Target, the Cu(I)-responsive transcriptional regulator from Neisseriaceae: MNISEIAKRSGLSSKMIRDYEKIGLIPAVGRSESGYRQYQEKDLDTLMFIKHARDVDFSLAQIQILLNLKNNPQRTSAQVKQLVGEHIAVLQEKITRLQSMIHTLQSWHDCCQGNDNPECAIIEQLSETQVNPARQG

Starting nanobody (VHH), numbered sequentially along the chain: QLQLQESGPGLVKPSETLSLTCTVSGGSVSDEDGFWGWIRQPPGKGLEWIGHILDSVMTKYEPSLENRVTISVDTSKNQFSLKLSSVTAADTAVYYCARDRIDEDDSHRGQGTLVTVSS

Here is the predicted structure of the unmutated complex.
């Protein structure tokens, strides 16, 4: 299939597919008699794997590790589970930091009168010289 | 605005290592979707891709240069570098550092620096 067909079937832009080839996440592809890139079903499977991994916020370097494991018949499910477990822990830490920021903002919001006067608890808190702990996330 | 600036010696002796640094300003070399690369233009020839680094660890090099080239990142200085070992006169070129990003039409290139390999 050509670049337009695999882009349509994967839901990825043609530029993204070419960039993935350029960085080595997918192998260099063969050319048609007219010189255009020719993709196989195996390439679509790899692109869908990358897309699903990006959807859960894996970095491109982590996706390379996952692809190497996918293609290694000597892999163990323990190796994959450990990589995913570490990523889950990173995502959980981000959730905790975001929740802390929300709680701080809710406190400031609840203290602000929300009227036509210039006095504002939100502005006062943002103007303080103390370091906001939520910022360190 | 992202800016790239090459630095390093303009003259390198044969068999030595060519070493260049690209200083990044207006952006971060740690950008996980950025691939930071080196290209060169030998006298009277077109541009030649040397290689790039993505996510600070994912390298890819031109196959004919692979055994002589190293690209690395220094996040503390917001820089990335090129080392090309065992140089010959054929390595004389204008060297450019460059940044592309996955799925963006926002390519950046430095002004280039001439490196001459001569005894």
């Amino acid at each position: 299939m050509n670049i337009s067909e695999i882009a349509k079937r994967s839901g990825l832009s043609s530029k993204m597919i070419r960039d993935y080839e350029k960085i080595g996440l997918i192998p260099a592809v063969g050319r048609s008699e007219s010189g255009y890139r020719q993709y196989q079903e195996k390439d679509l499977d790899t692109l869908m794997f990358i897309k699903h991994a990006r959807d859960v916020d894996f970095s491109l370097a982590q996706i390379q590790i996952l692809l190497n494991l996918k293609n290694n018949p000597q892999r163990t499910s323990a190796q994959v589970k450990q990589l995913v477990g570490e990523h889950i822990a990173v995502l959980q830490e981000k959730i905790t930091r975001l929740q802390s920021m929300i709680h701080t903002l809710q406190s400031w919001h609840d203290c602000c009168q929300g009227n036509d006067n210039p006095e504002c608890a939100i502005i006062e808190q943002l103007s303080e010289t103390q370091v906001n702990p939520a910022r360190q996330g | 605005q992202l800016q790239l600036q090459e630095s390093g010696p303009g003259l390198v002796k044969p068999s030595e290592t060519l070493s260049l640094t690209c200083t990044v300003s207006g952006g971060s070399v740690s950008d996980e979707d950025g691939f930071w690369g080196w290209i060169r233009q030998p006298p009277g020839k077109g541009l030649e891709w040397i290689g790039h680094i993505l996510d600070s660890v994912m390298t890819k090099y031109e196959p004919s240069l692979e055994n002589r080239v190293t690209i690395s990142v220094d996040t503390s200085k917001n820089q990335f570098s090129l080392k090309l070992s065992s140089v010959t006169a054929a390595d004389t070129a204008v060297y450019y550092c460059a940044r592309d990003r996955i799925d963006e039409d926002d390519s950046h290139r430095g002004q280039g620096t001439l490196v001459t390999v001569s005894s």

All structures and binding effects described here came from computation rather than measurement.

## Arg101→Ala

The mutation Arg101→Ala, in the nanobody's CDR3, made the modelled interaction weaker than that of the starting design. It cut a long, positively charged side chain back to a methyl group. Neither design could be placed reliably on the target, so no particular contact could be blamed. The start remained the running best.

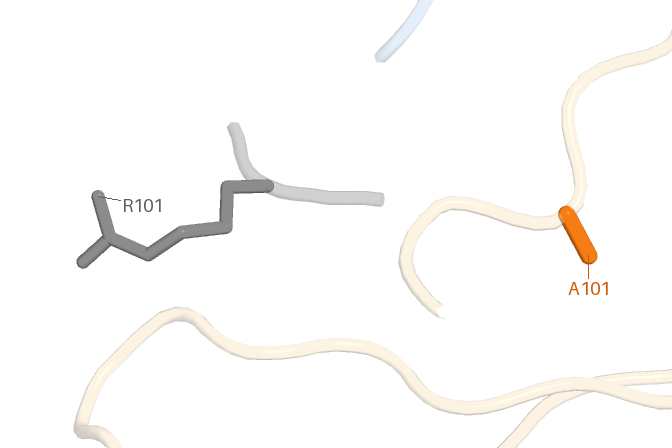
Arg101→Ala, with the old binder overlaid on the new pose, the old side chain gray and the new one orange; target residues, blue in other close-ups, are too distant to appear. Throughout, dashed lines are the polar contacts of just the one model drawn; a bond that most other predictions lack is treated as absent in the text.

## Lys60→Arg

Lys60→Arg in CDR2 left the modelled interaction about as strong as before. This variant did have a credible pose, in which Arg60 hydrogen-bonded to the backbone of target Lys22 and rested against target Ile23 and Gly24. The swap preserved the positive charge, which may be why it mattered so little. It was not kept.

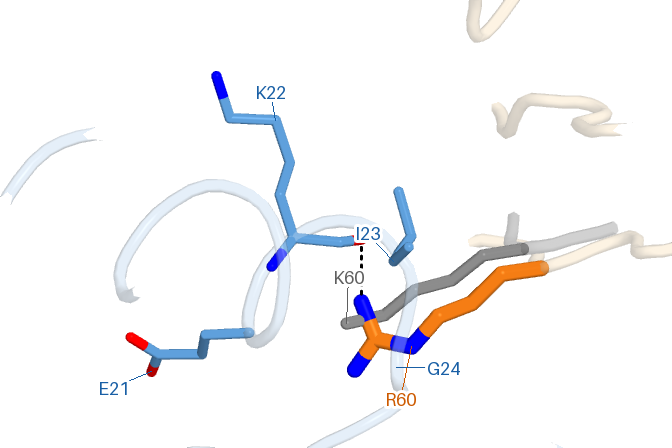
Lys60→Arg beside target Glu21, Lys22, Ile23 and Gly24.

## His52→Asp

With His52→Asp, also in CDR2, the modelled interaction got weaker. A largely neutral ring became a short, negatively charged side chain, but the poses before and after were too uncertain to show which property mattered. His52 stayed.

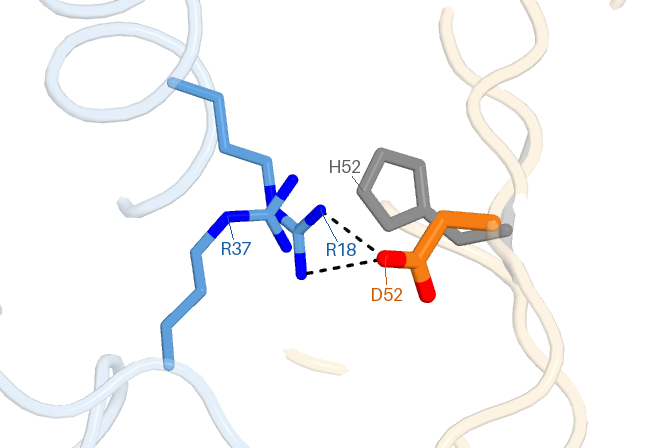
His52→Asp near target Arg18 and Arg37, with the old binder overlaid on the new pose.

## Ile102→Arg

Ile102→Arg in CDR3 weakened the modelled interaction and was dropped. Arginine is much harder to bury than isoleucine, so the position may need a hydrophobic residue. With no dependable pose for either design, that inference rested on chemistry alone.

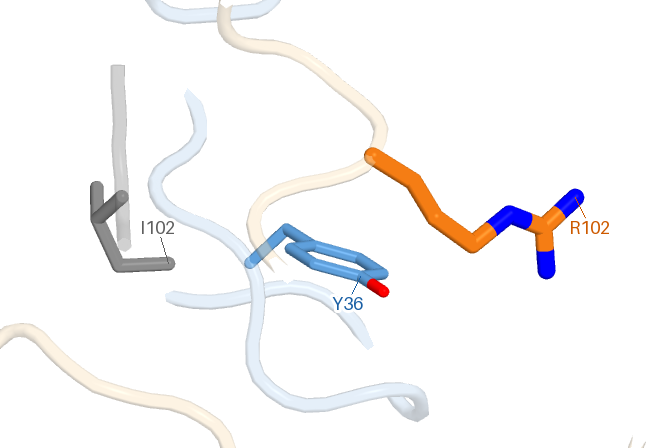
Ile102→Arg near target Tyr36, with the old binder superimposed on the new pose.

## Asp55→Tyr

The CDR2 variant Asp55→Tyr had a weaker modelled interaction than the running best. It removed a negative charge and added a bulky ring, and the uncertain placement left no way to separate those effects. Asp55 was retained.

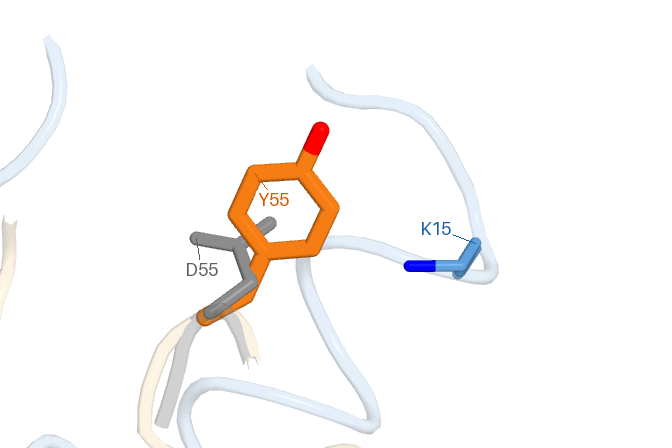
Asp55→Tyr near target Lys15, with the old binder overlaid on the new pose.

## Phe35→Gln

In CDR1, Phe35→Gln made the modelled interaction weaker, so Phe35 stayed. Trading a nonpolar ring for a polar amide may have cost useful hydrophobic surface, although neither model was trustworthy enough to show this.

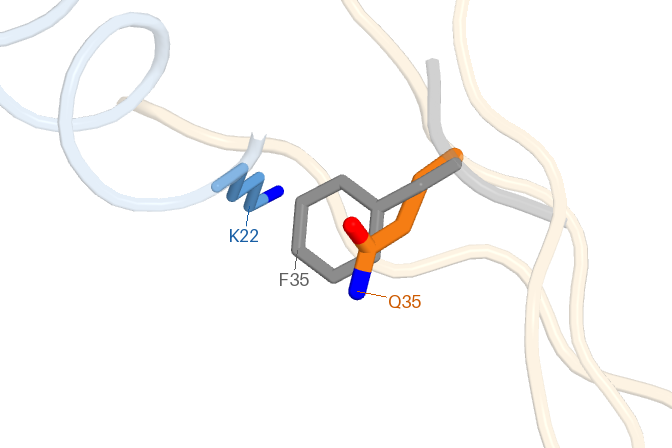
Phe35→Gln near target Lys22, with the old binder superimposed on the new pose.

## Glu104→Gly

Glu104→Gly in CDR3 gave a weaker modelled interaction than the start and was set aside. Glycine removes the acidic side chain and loosens the backbone, but without a settled pose the cause remained open.

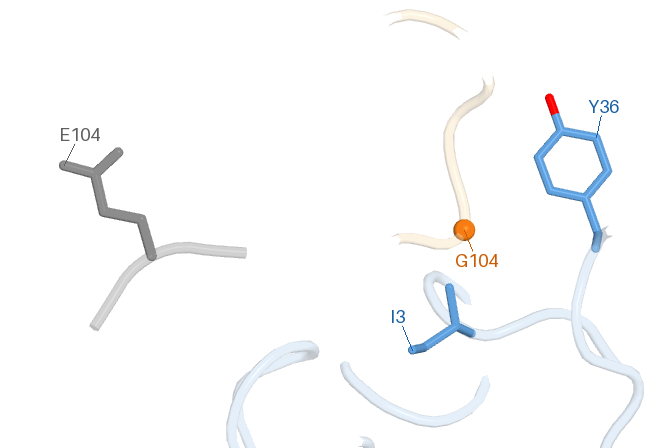
Glu104→Gly near target Ile3 and Tyr36, with the old binder overlaid on the new pose.

## Asp100→Glu

After Asp100→Glu in CDR3, the modelled interaction was weaker. The charge was unchanged and the side chain just one methylene longer, which suggested that reach or loop shape mattered. There were no reliable contacts to check this against, and Asp100 stayed.

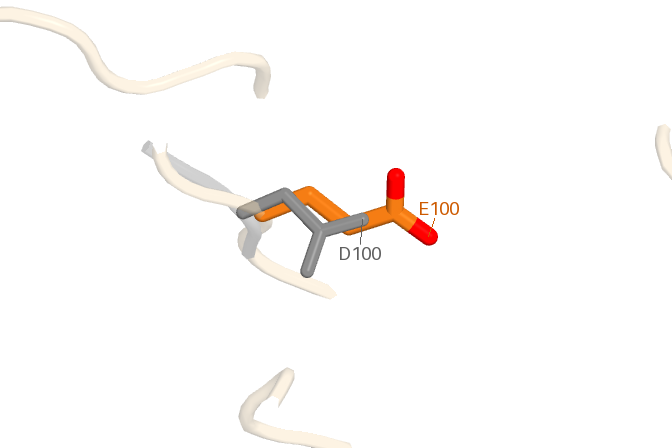
Asp100→Glu, with the old binder overlaid on the new pose and no target residue close enough to draw.

## Asp103→Tyr

Asp103→Tyr weakened the modelled interaction and was discarded. It replaced a small acid in CDR3 with a large aromatic residue. The binding geometry was again unresolved, so contacts offered no explanation.

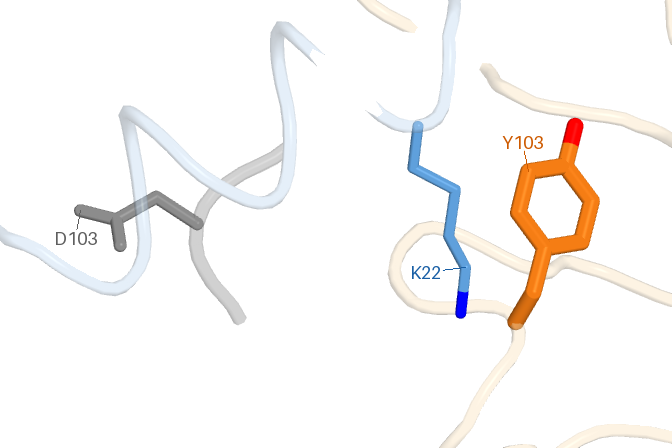
Asp103→Tyr near target Lys22, with the old binder superimposed on the new pose.

## Arg101→Asp

The charge reversal Arg101→Asp produced a weaker modelled interaction, leaving the start as the running best. Alanine had also lost here, so perhaps arginine helped balance the very acidic CDR3. Neither variant had a pose firm enough to test that idea.

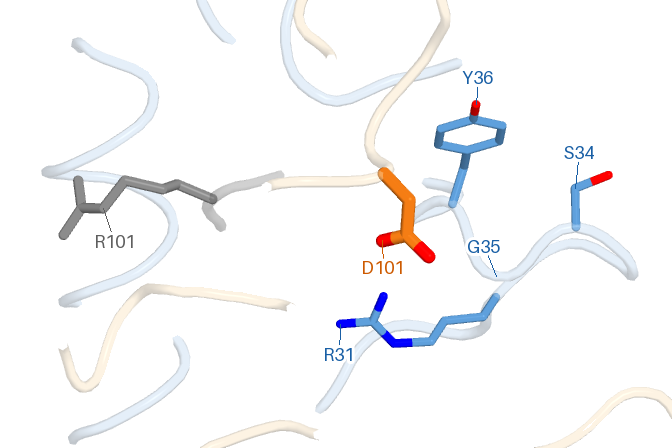
Arg101→Asp near target Arg31, Ser34, Gly35 and Tyr36, with the old binder overlaid on the new pose.

## Glu32→Arg

The charge reversal Glu32→Arg, in CDR1, made the modelled interaction stronger, and this variant became the running best. Unlike the start, it had a defined pose. Arg32 formed a salt bridge with target Asp57 and hydrogen-bonded to the backbone of that same loop residue.

Arginine's guanidinium group can engage a carboxylate and a backbone carbonyl together, whereas glutamate in the same place would probably be repelled. That pairing apparently outweighed the nearby positive charges of target Arg54 and Lys94.

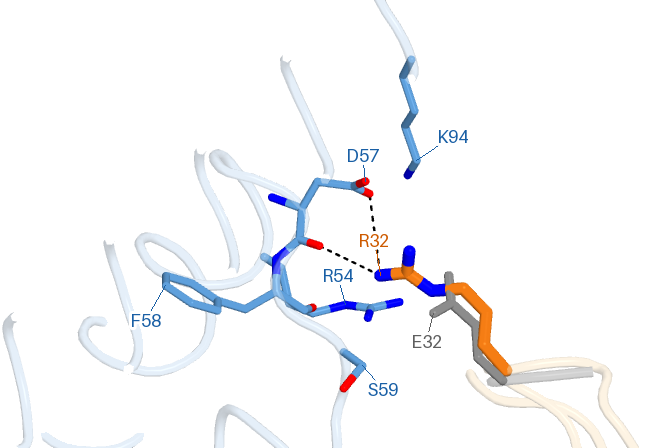
Glu32→Arg among target Arg54, Asp57, Phe58, Ser59 and Lys94.

## Glu104→Gly with Arg32 present

On the Arg32 design, Glu104→Gly left the modelled interaction essentially unchanged. Glu104 had made a backbone hydrogen bond to target Lys15. Gly104 only grazed target Lys15 and Asp19, but the backbone of nanobody Arg101 picked up a bond to Lys15, possibly compensating.

The mutation was not carried forward. It had been harmful in the starting design, so its predicted effect depended on the background.

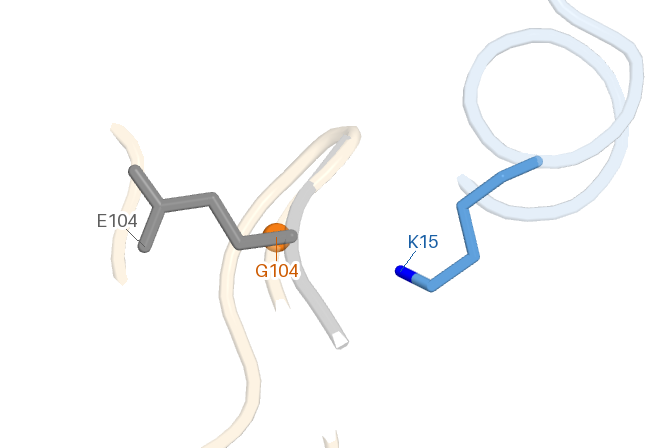
Glu104→Gly beside target Lys15.

## Leu54→Val

Leu54→Val in CDR2 strengthened the modelled interaction and joined Arg32 in the running best. Both leucine and valine lay against target Ile23 and Leu60, so the local contacts did not explain the gain. Elsewhere, nanobody Arg32 gained packing against target Ser59. The shorter side chain may have let the nanobody settle differently while still covering the hydrophobic patch.

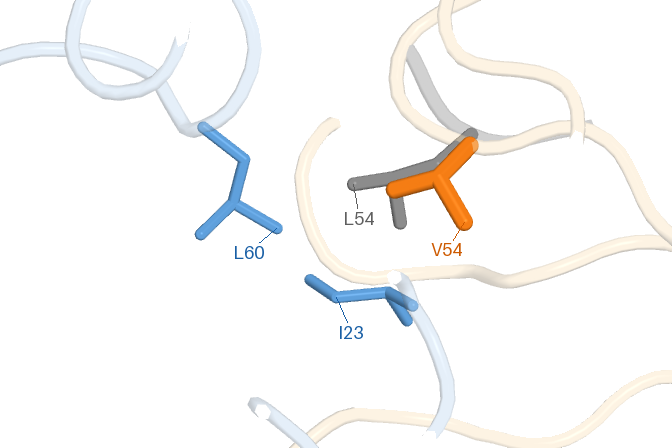
Leu54→Val beside target Ile23 and Leu60.

## Asp103→Gly

With Asp103→Gly in CDR3, the modelled interaction held roughly steady, and the running best kept Asp103. The aspartate had hydrogen-bonded to target Ser13, leaned on target Met16 and made a backbone hydrogen bond to target Asp19. Glycine retained only the backbone bond.

The side chain therefore seemed to add little on balance. Tyrosine's earlier loss might have reflected its bulk, though that variant had a different background.

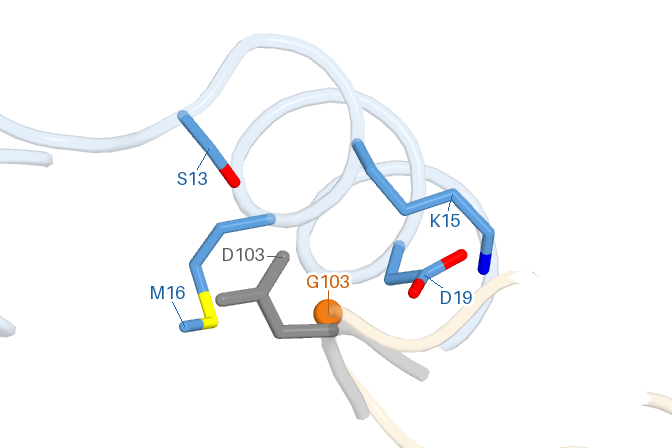
Asp103→Gly beside target Ser13, Lys15, Met16 and Asp19.

## Phe35→Ile

Phe35→Ile in CDR1 gave a stronger modelled interaction and was kept. Phe35 had touched target Asp19, Lys22 and Ile23, whereas Ile35 touched only Ile23. Isoleucine plausibly preserved the useful hydrophobic contact without pressing a ring against charged residues. Together with glutamine's loss in the starting design, this suggested a preference for a compact, nonpolar side chain.

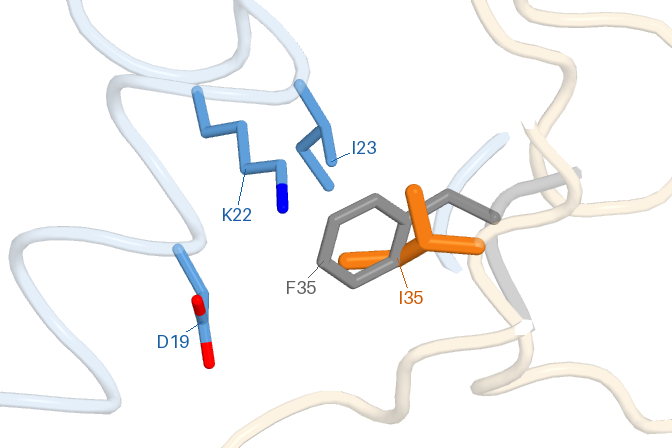
Phe35→Ile beside target Asp19, Lys22 and Ile23.

## What the predictions favored

The overall best design was Glu32→Arg + Phe35→Ile + Leu54→Val. Its modelled interaction was far stronger than the start's, although the interface was predicted with only moderate confidence.

Final sequence: QLQLQESGPGLVKPSETLSLTCTVSGGSVSDRDGIWGWIRQPPGKGLEWIGHIVDSVMTKYEPSLENRVTISVDTSKNQFSLKLSSVTAADTAVYYCARDRIDEDDSHRGQGTLVTVSS

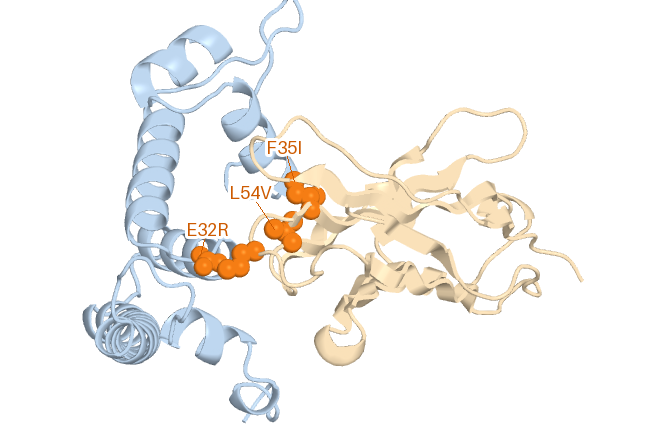
The whole final complex, with the target pale blue, the nanobody pale orange and the side chains that differ from the start as orange spheres.

The predictions favored hydrophobic cover for target Ile23 and Leu60. In the final model, nanobody Ile35, His52 and Val54 met Ile23, while Met58 and Ile102 reached both residues. Compact, branched side chains did best at positions 35 and 54.

Around that patch, the model paired opposite charges: nanobody Arg32 with target Asp57, Asp33 with target Arg54, and Asp100 with target Lys15 and Lys22, despite the nearby target Asp19. Nanobody Asp55 hydrogen-bonded to target Ser59 and the backbone of Leu60 and Ala61, at the start of a helix, a setting that generally suits a short acid. Lysine and arginine served about equally at nanobody position 60. Asp33 and Met58 were never varied, so their roles rested on contacts alone.

Nanobody Arg101, Asp103 and Glu104 held target Lys15 and Asp19 through backbone hydrogen bonds, and glycine was tolerated at 103 or 104 in designs carrying Arg32. The mutations to avoid, judged only in the poorly placed starting design, were a polar amide at 35, an acid at 52, a positive charge at 102, tyrosine at 55 or 103, a longer acid at 100 and loss of Arg101.